Nanobody side chains on the helical face of a HEAT repeat protein

This site posed a mixed chemical problem: its helices exposed leucine, methionine and tyrosine side chains close to several acidic residues, so a binder had to cover greasy surface while accommodating charge. The target was a HEAT repeat domain-containing protein from Planctomycetia, possibly a single domain of it, and the binder was a nanobody. All structures and outcomes here were predicted by a structural model and remain unverified by experiment.

Target sequence: MNADSQKFISELPNLLRLLAVPTTTHTAPELWNRIDAFGWEECYPVLLGALESNDSDVKQLVLSVICYAADTHGNEFVQPFESVVLALLEDEDRLVRMSAVLAVESLRAFEPEFVAALRFIVGYDEPILASQALITLLELDIDRSVILELAPLFRK

Starting nanobody: QVKLQESGGGLVQPGESLTLSCAVSVRISSTWVMGWYRQAPGKQREMVASIRADGSANYLDSVKGRFTVSRDNTKNTVKLQMNSLKPEDTAIYYCNALKLLLRYTFDYWGQGTQVTVSS

A model of the two together, with the target as the first chain:
């Protein structure tokens, strides 16, 4: 890694904060293209740190980048982020939780832990998140009988 | 990996109908707003119709009542039914898929299919 490469890594956290105030359909694709061209393995610790931070806007940006990468390079390409996305389904910020629910669909995460986390959201989270979590369970091709079991758990 | 392929374009006479279809290479789901755009020679591309996961649709004023957009998420297809076609509907029609992730959206485009309504 040369000096220009180490400069990119050291400045990436600040770049994420600057870009997290979003406005275009190009933001996530362009950021991911720079990360991919540089080498995502070298960027992974920075992206993971951003997702583990307290910055809701940065978390939402990085989740969108992960979704874009999954769309263009396949779900297995972003598999290393699955555990942190699972944790973000329990984030204190409702916009982060909603972004994480939406990201589960792009990751096509069928693991029992994700299904369980989504079922918990259906039963106990705010109505908007519960509704989206139910939609996401349907789109993961979860058996309709399982979905019908969830409908009476908790509704207002 | 996301690919959009339009079909169903062609040459028709005024008043005739045509159905455009868009095959999407991935499951189209709640995070996708699907749409049709068109571009006539020398003009800017314009939105013709869009449809959300819940089935709600929006239309360009000049096509309301004549065009109907629909989506079939199990077949990963989006269709545009075009009735009562007029010469001014002549354009290349593009399928568009907009991924909605709250604040951070992005989209994908098909290559387009030509619709020509003879005058």
């Amino acid at each position: 890694m040369n000096a220009d490469s180490q400069k990119f890594i050291s400045e990436l956290p600040n770049l994420l904060r600057l870009l997290a105030v979003p406005t275009t359909t190009h933001t996530a694709p362009e950021l991911w293209n720079r990360i991919d061209a540089f080498g995502w393995e070298e960027c992974y610790p920075v992206l993971l740190g951003a997702l583990e931070s307290n910055d809701s806007d940065v978390k939402q940006l990085v989740l969108s980048v992960i979704c874009y990468a999954a769309d263009t390079h396949g779900n297995e390409f972003v598999q290393p982020f699955e555990s942190v996305v699972l944790a973000l389904l329990e984030d204190e910020d409702r916009l982060v939780r909603m972004s994480a629910v939406l990201a589960v669909e792009s990751l096509r995460a069928f693991e029992p832990e994700f299904v369980a986390a989504l079922r918990f959201i259906v039963g106990y989270d705010e109505p908007i998140l519960a509704s989206q979590a139910l939609i996401t369970l349907l789109e993961l091709d979860i058996d309709r009988s399982v979905i019908l079991e969830l409908a009476p758990l908790f509704r207002k | 990996q996301v690919k959009l392929q339009e079909s169903g374009g062609g040459l028709v006479q005024p008043g005739e109908s045509l159905t455009l279809s868009c095959a999407v290479s991935v499951r189209i789901s709640s995070t996708w707003v699907m749409g049709w755009y068109r571009q006539a020679p020398g003009k800017q591309r314009e939105m013709v119709a869009s449809i959300r996961a819940d089935g709600s649709a929006n239309y360009l004023d000049s096509v309301k009542g004549r065009f109907t957009v629909s989506r079939d998420n199990t077949k990963n297809t989006v269709k545009l039914q075009m009735n009562s076609l007029k010469p001014e509907d002549t354009a290349i029609y593009y399928c568009n898929a907009l991924k909605l992730l709250l604040r951070y959206t992005f989209d994908y485009w098909g290559q387009g299919t030509q619709v020509t309504v003879s005058s």

Residues were numbered sequentially along each chain, with no antibody numbering scheme. Each variant was compared with the baseline, the best design up to that point, beginning with the starting nanobody.

The first variant, T31K in CDR1, left computed binding about level, and the baseline stayed. The threonine had rested on target L102 and hydrogen bonded to target E105. Lysine still touched L102, formed a salt bridge with E105 and reached target T136, but binder S30 lost its hydrogen bond to target Q132 and binder L101 drew away from target L102. These gains and losses may have cancelled.

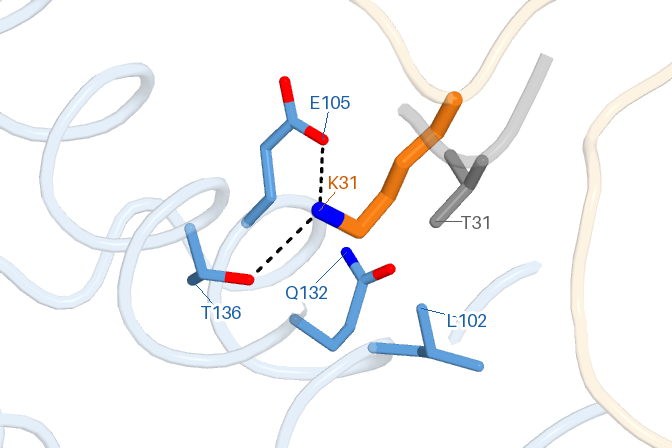
T31K near target L102, E105 and T136, with the old side chain in gray, the new one in orange and target residues in blue. Throughout, dashed lines are the polar contacts of just the one model drawn; a bond that most other predictions lack is treated as absent in the text.

Combining K99I, F106N and Y108R in CDR3 was predicted to diminish binding sharply. Binder K99 had formed a salt bridge with target D71 and a hydrogen bond with target S106. Binder F106 had lain against target A28, P29, C67 and Y68, and binder Y108 against Y68 and D71. The variant could not be placed reliably. Removing the charged partner of D71 along with both rings plausibly stripped this patch, though no single swap could be blamed.

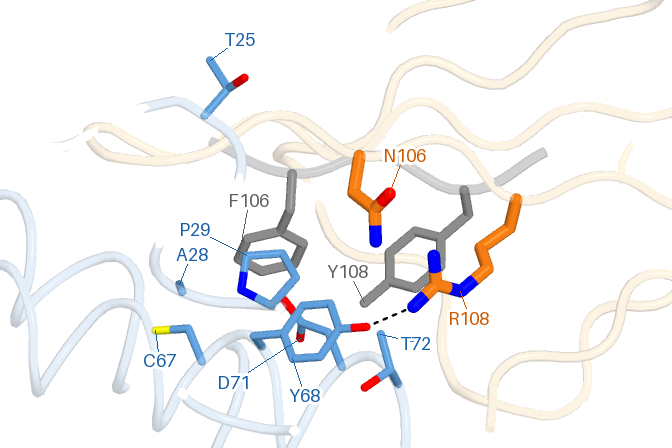
F106N and Y108R near target P29, C67, Y68 and D71.

S29G in CDR1, with L101V and Y104P in CDR3, scored below the baseline. Binder S29 had hydrogen bonded to target E105, and binder L101 had covered target S64, C67 and L102. Binder Y104 had lain along target A20, P22, Q60, L61 and S64, hydrogen bonding to the backbone of A20 and D57. No dependable pose emerged. Each replacement was smaller and proline also constrains the backbone, so lost surface and altered loop shape were both possible causes.

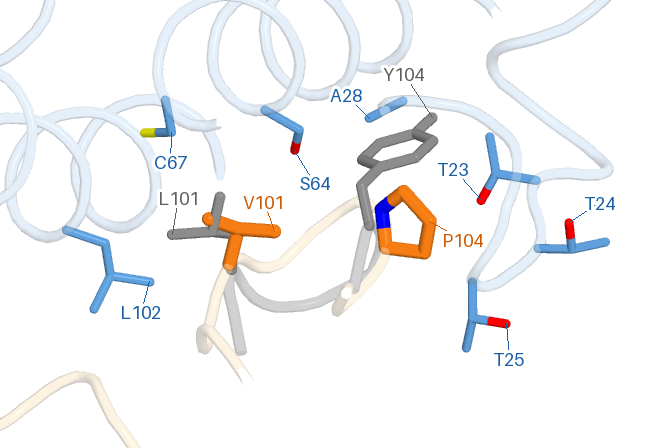
Y104P and L101V near target T23, S64, C67 and L102.

Pairing T31H in CDR1 with Y108W in CDR3 was expected to reduce affinity. Histidine still touched target L102 but hydrogen bonded to target Q132 instead of E105. Tryptophan stayed against target D71, moved its hydrogen bond from there to target T72 and left target Y68. Binder S29 also lost packing against target E105 and E139, suggesting that the larger rings, singly or together, fitted less well.

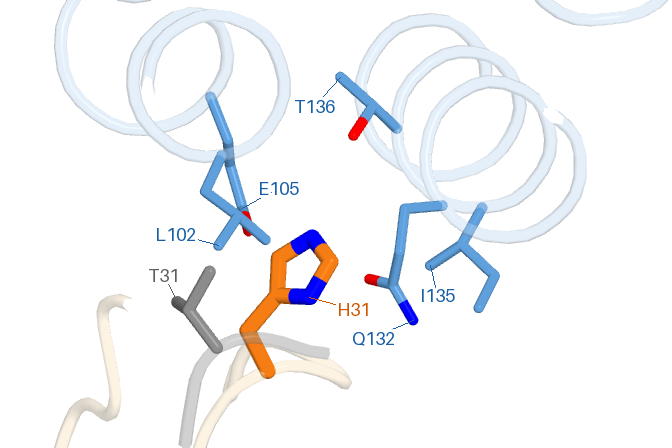
T31H near target L102, E105 and Q132.

With T105N in CDR3, computed binding went up, and this variant became the baseline. Threonine and asparagine alike only grazed target T24 and T25, and a little packing was lost elsewhere, so the contacts did not explain the gain. Asparagine tolerates backbone angles that threonine disfavors and may have suited the loop better.

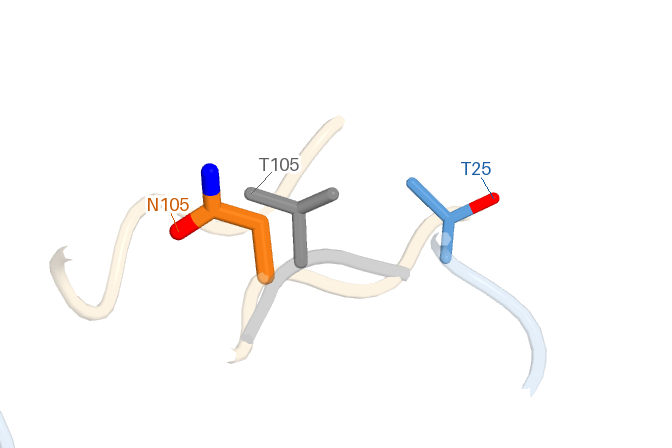
T105N beside target T25.

The CDR3 swaps K99G, L101W and Y104Q were computed to be strongly unfavorable. The model found no convincing placement. Glycine could not replace the lysine's salt bridge with target D71, tryptophan was much bulkier than the leucine against target S64, C67 and L102, and glutamine lacked the ring that had covered target Q60 and L61. Any of these might have disrupted the fit.

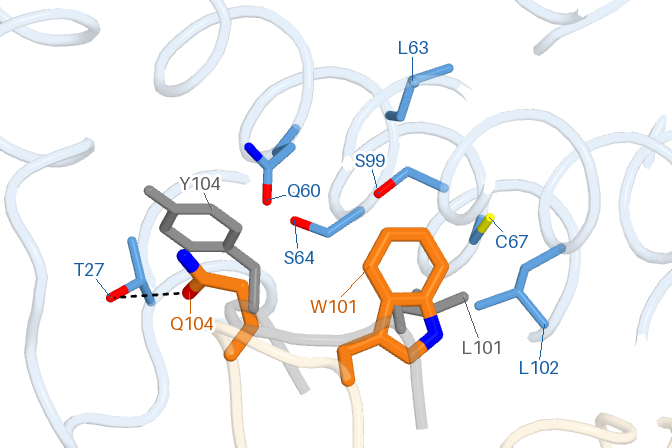
Y104Q and L101W near target Q60, S64, C67 and L102.

Computed binding went down for K99R with N105A, both in CDR3. Arginine kept the lysine's links to target D71 and S106, and alanine, like asparagine, hardly met the target. Binder Y104 slipped off target A20 while a few contacts appeared elsewhere, leaving no clear explanation. Losing the previously helpful asparagine was a reasonable suspect, but the swaps were not separated.

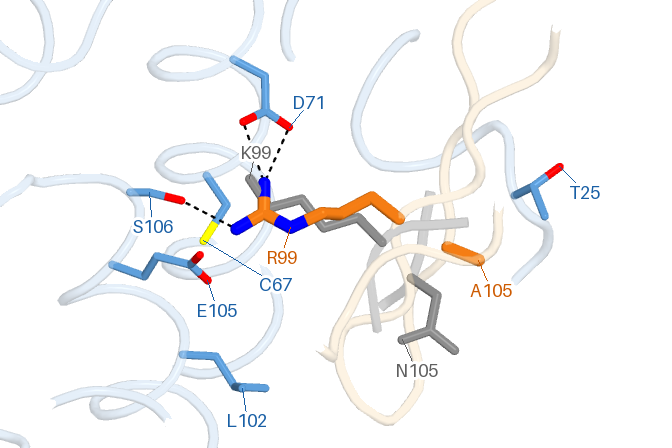
K99R and N105A near target T25, D71 and S106.

S29T in CDR1 made no appreciable difference to predicted affinity and was not kept. The baseline serine only brushed target E105 and E139, whereas threonine packed against both and hydrogen bonded to E105. Such a bond competes with water around an exposed carboxylate, which may be why it added so little.

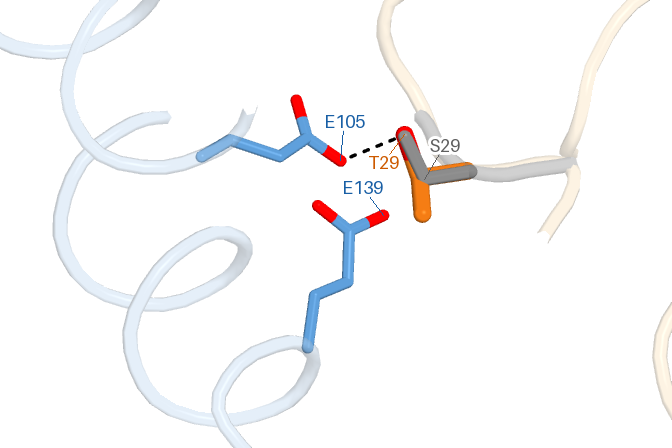
S29T beside target E105 and E139.

I28L in CDR1 with F106Y in CDR3 was predicted to boost binding, and both swaps were carried forward. Neither residue at binder position 28 held a steady contact. Tyrosine preserved the phenylalanine's packing on target P29, C67 and Y68 and added hydrogen bonds to target D71 and the backbone of C67 and Y68. Binder K99 gained a salt bridge with target E105, while binder Y108 shifted from D71 to target T72. A hydroxyl added without sacrificing the ring was the likelier source of the gain, although I28L could have contributed.

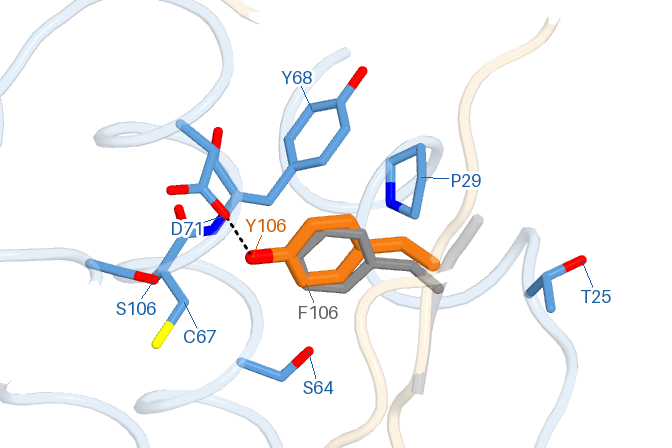
F106Y near target P29, C67, Y68 and D71.

Y106T alone, in CDR3, scored far below the new baseline. Threonine touched only target Y68, giving up the tyrosine's hydrogen bonds and its packing on target P29 and C67. Binder L102 also lost contact with target L95. This single swap suggested that a hydroxyl was not enough without the ring to fill the space and carry it to its partners.

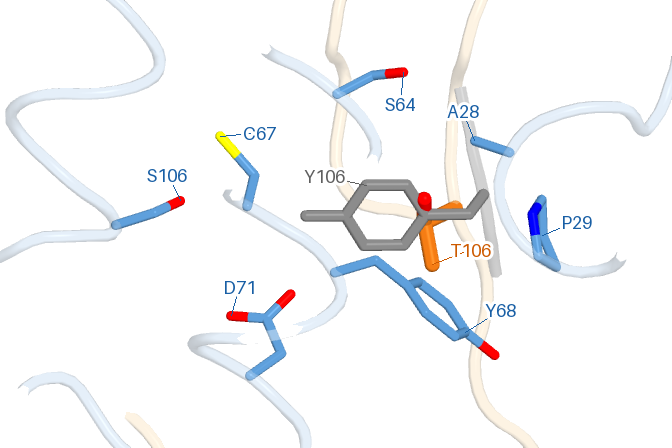
Y106T near target P29, C67, Y68 and D71.

The CDR3 pair L102H and Y106N was computed to be unfavorable. Binder L102 had sat on target L95, M98 and L102, and the more polar histidine lost the last of these. Asparagine touched target W32 and Y68 and hydrogen bonded to the backbone of target S64, but abandoned the tyrosine's contacts with P29, C67 and D71. Both swaps probably covered nonpolar surface less well.

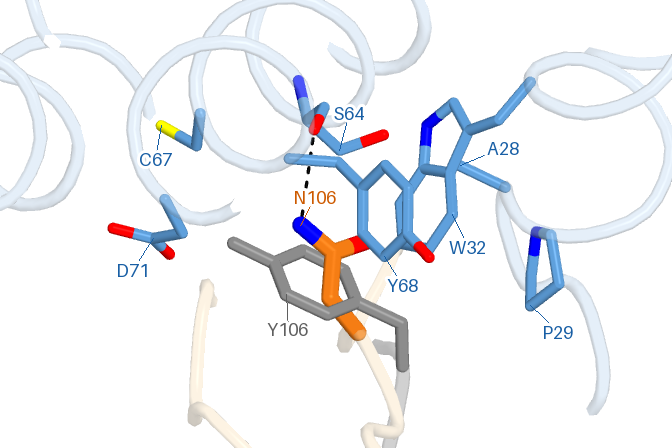
Y106N near target W32, S64 and Y68.

R27L in CDR1, together with L101S and Y106R in CDR3, was expected to reduce affinity greatly. The bound arrangement became uncertain. Binder R27 had been close to the like charge of target R108, but any relief from removing it did not rescue the variant. Serine offered little to cover target C67 and L102, and arginine put a flexible charged chain where the tyrosine ring had met target P29 and Y68, either of which could have been costly.

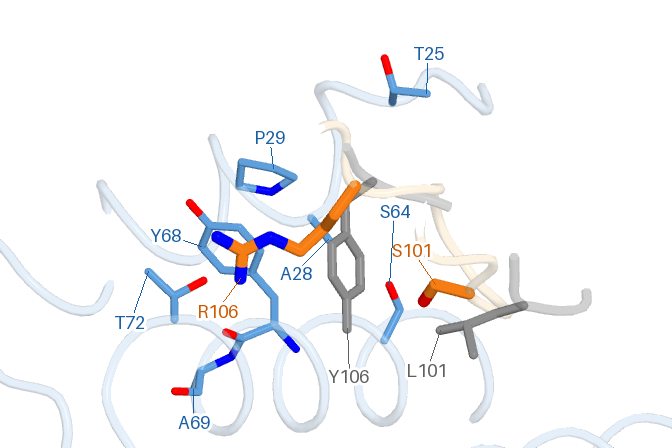
Y106R and L101S near target P29, S64 and Y68, with the variant laid onto the earlier design's pose.

For S30N in CDR1 with L101H and Y104Q in CDR3, computed binding went down steeply. Binder S30 had hydrogen bonded to target E139, while binder L101 and Y104 had covered neighboring surface around target S64, including L61 and L102. Again no pose could be trusted. Making both CDR3 side chains more polar may have weakened that packing, though the part played by S30N was unknown.

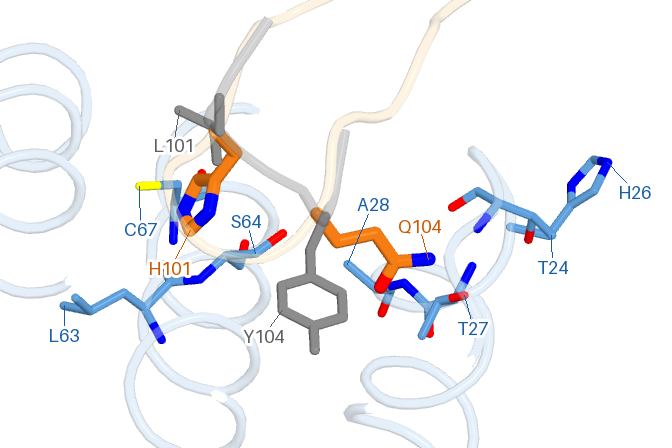
Y104Q and L101H near target L63, S64 and C67, with the variant laid onto the earlier design's pose.

T31V in CDR1, with K99R and Y108I in CDR3, was expected to enhance affinity, and all three entered the baseline. Valine packed against target E105 where threonine had hydrogen bonded. Arginine gave up the lysine's salt bridges with target D71 and E105, kept the hydrogen bond to target S106 and added one to the backbone of target L102. Isoleucine rested on target T72, replacing the tyrosine's hydrogen bond there and its packing on target Y68.

Elsewhere, binder R27 gained a salt bridge with target E139 and contact with target I142, binder W32 settled against target D71, and binder S30 let go of E139. The benefit may have come from this wider rearrangement. K99R had also appeared in a losing variant, and none of the three could be credited alone.

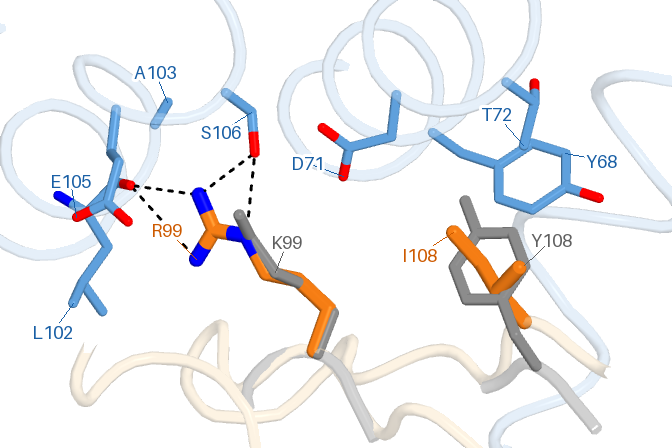
K99R and Y108I near target D71, T72, L102 and S106.

R99Y with Y106H, both in CDR3, was predicted to diminish binding severely, and the baseline stood. The model could not settle on a pose. Tyrosine removed the positive charge and flexibility of the arginine that had reached target L102 and S106. Histidine kept a ring at binder position 106, but was probably too short to reproduce the tyrosine's hydrogen bonds to target C67, Y68 and D71.

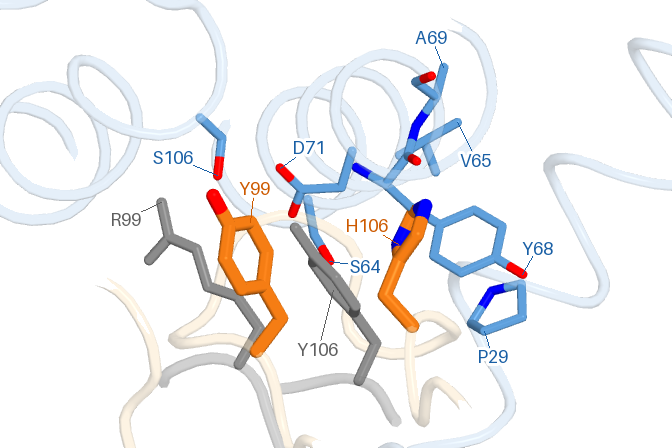
Y106H and R99Y near target P29, Y68, D71 and S106, with the variant laid onto the earlier design's pose.

The best design overall carried I28L, T31V, K99R, T105N, F106Y and Y108I. It scored far above the starting nanobody, and its interface was predicted with confidence.

Final nanobody: QVKLQESGGGLVQPGESLTLSCAVSVRLSSVWVMGWYRQAPGKQREMVASIRADGSANYLDSVKGRFTVSRDNTKNTVKLQMNSLKPEDTAIYYCNALRLLLRYNYDIWGQGTQVTVSS

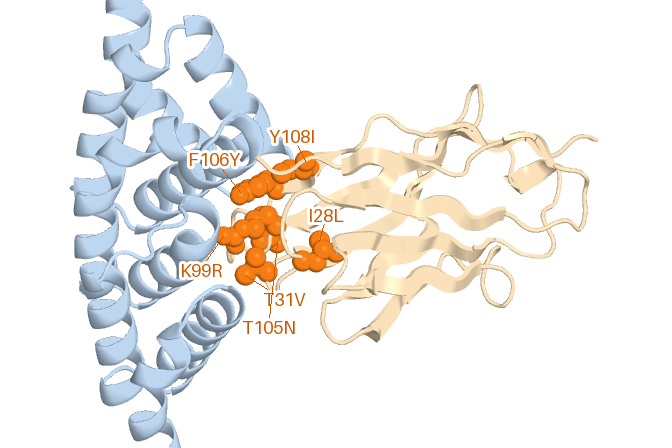
The whole final complex, with the target in pale blue, the binder in pale orange and side chains that differ from the start as orange spheres.

For this target, the predictions favored an interface carried mainly by CDR3. The clearest preference was for tyrosine at binder position 106, its ring against target P29, C67 and Y68 and its hydroxyl within reach of polar partners. They also favored keeping leucines at binder 101 and 102 over the nonpolar patch around target L102, tyrosine at binder 104 along target A20, Q60 and L61, and lysine or arginine at binder 99 near target S106, although that evidence came from combined swaps. Asparagine was preferred at binder 105 despite making little contact.

Around this core, the best design met target D57 with binder R103 and target E139 and D143 with binder R27, and used compact nonpolar residues at binder 31 and 108. The predictions argued against shrinking the aromatic side chains at 104 and 106, making the central leucines polar, or removing the charge at 99. Extra polar contacts from binder 29 or 31 to target E105 brought no computed benefit on their own.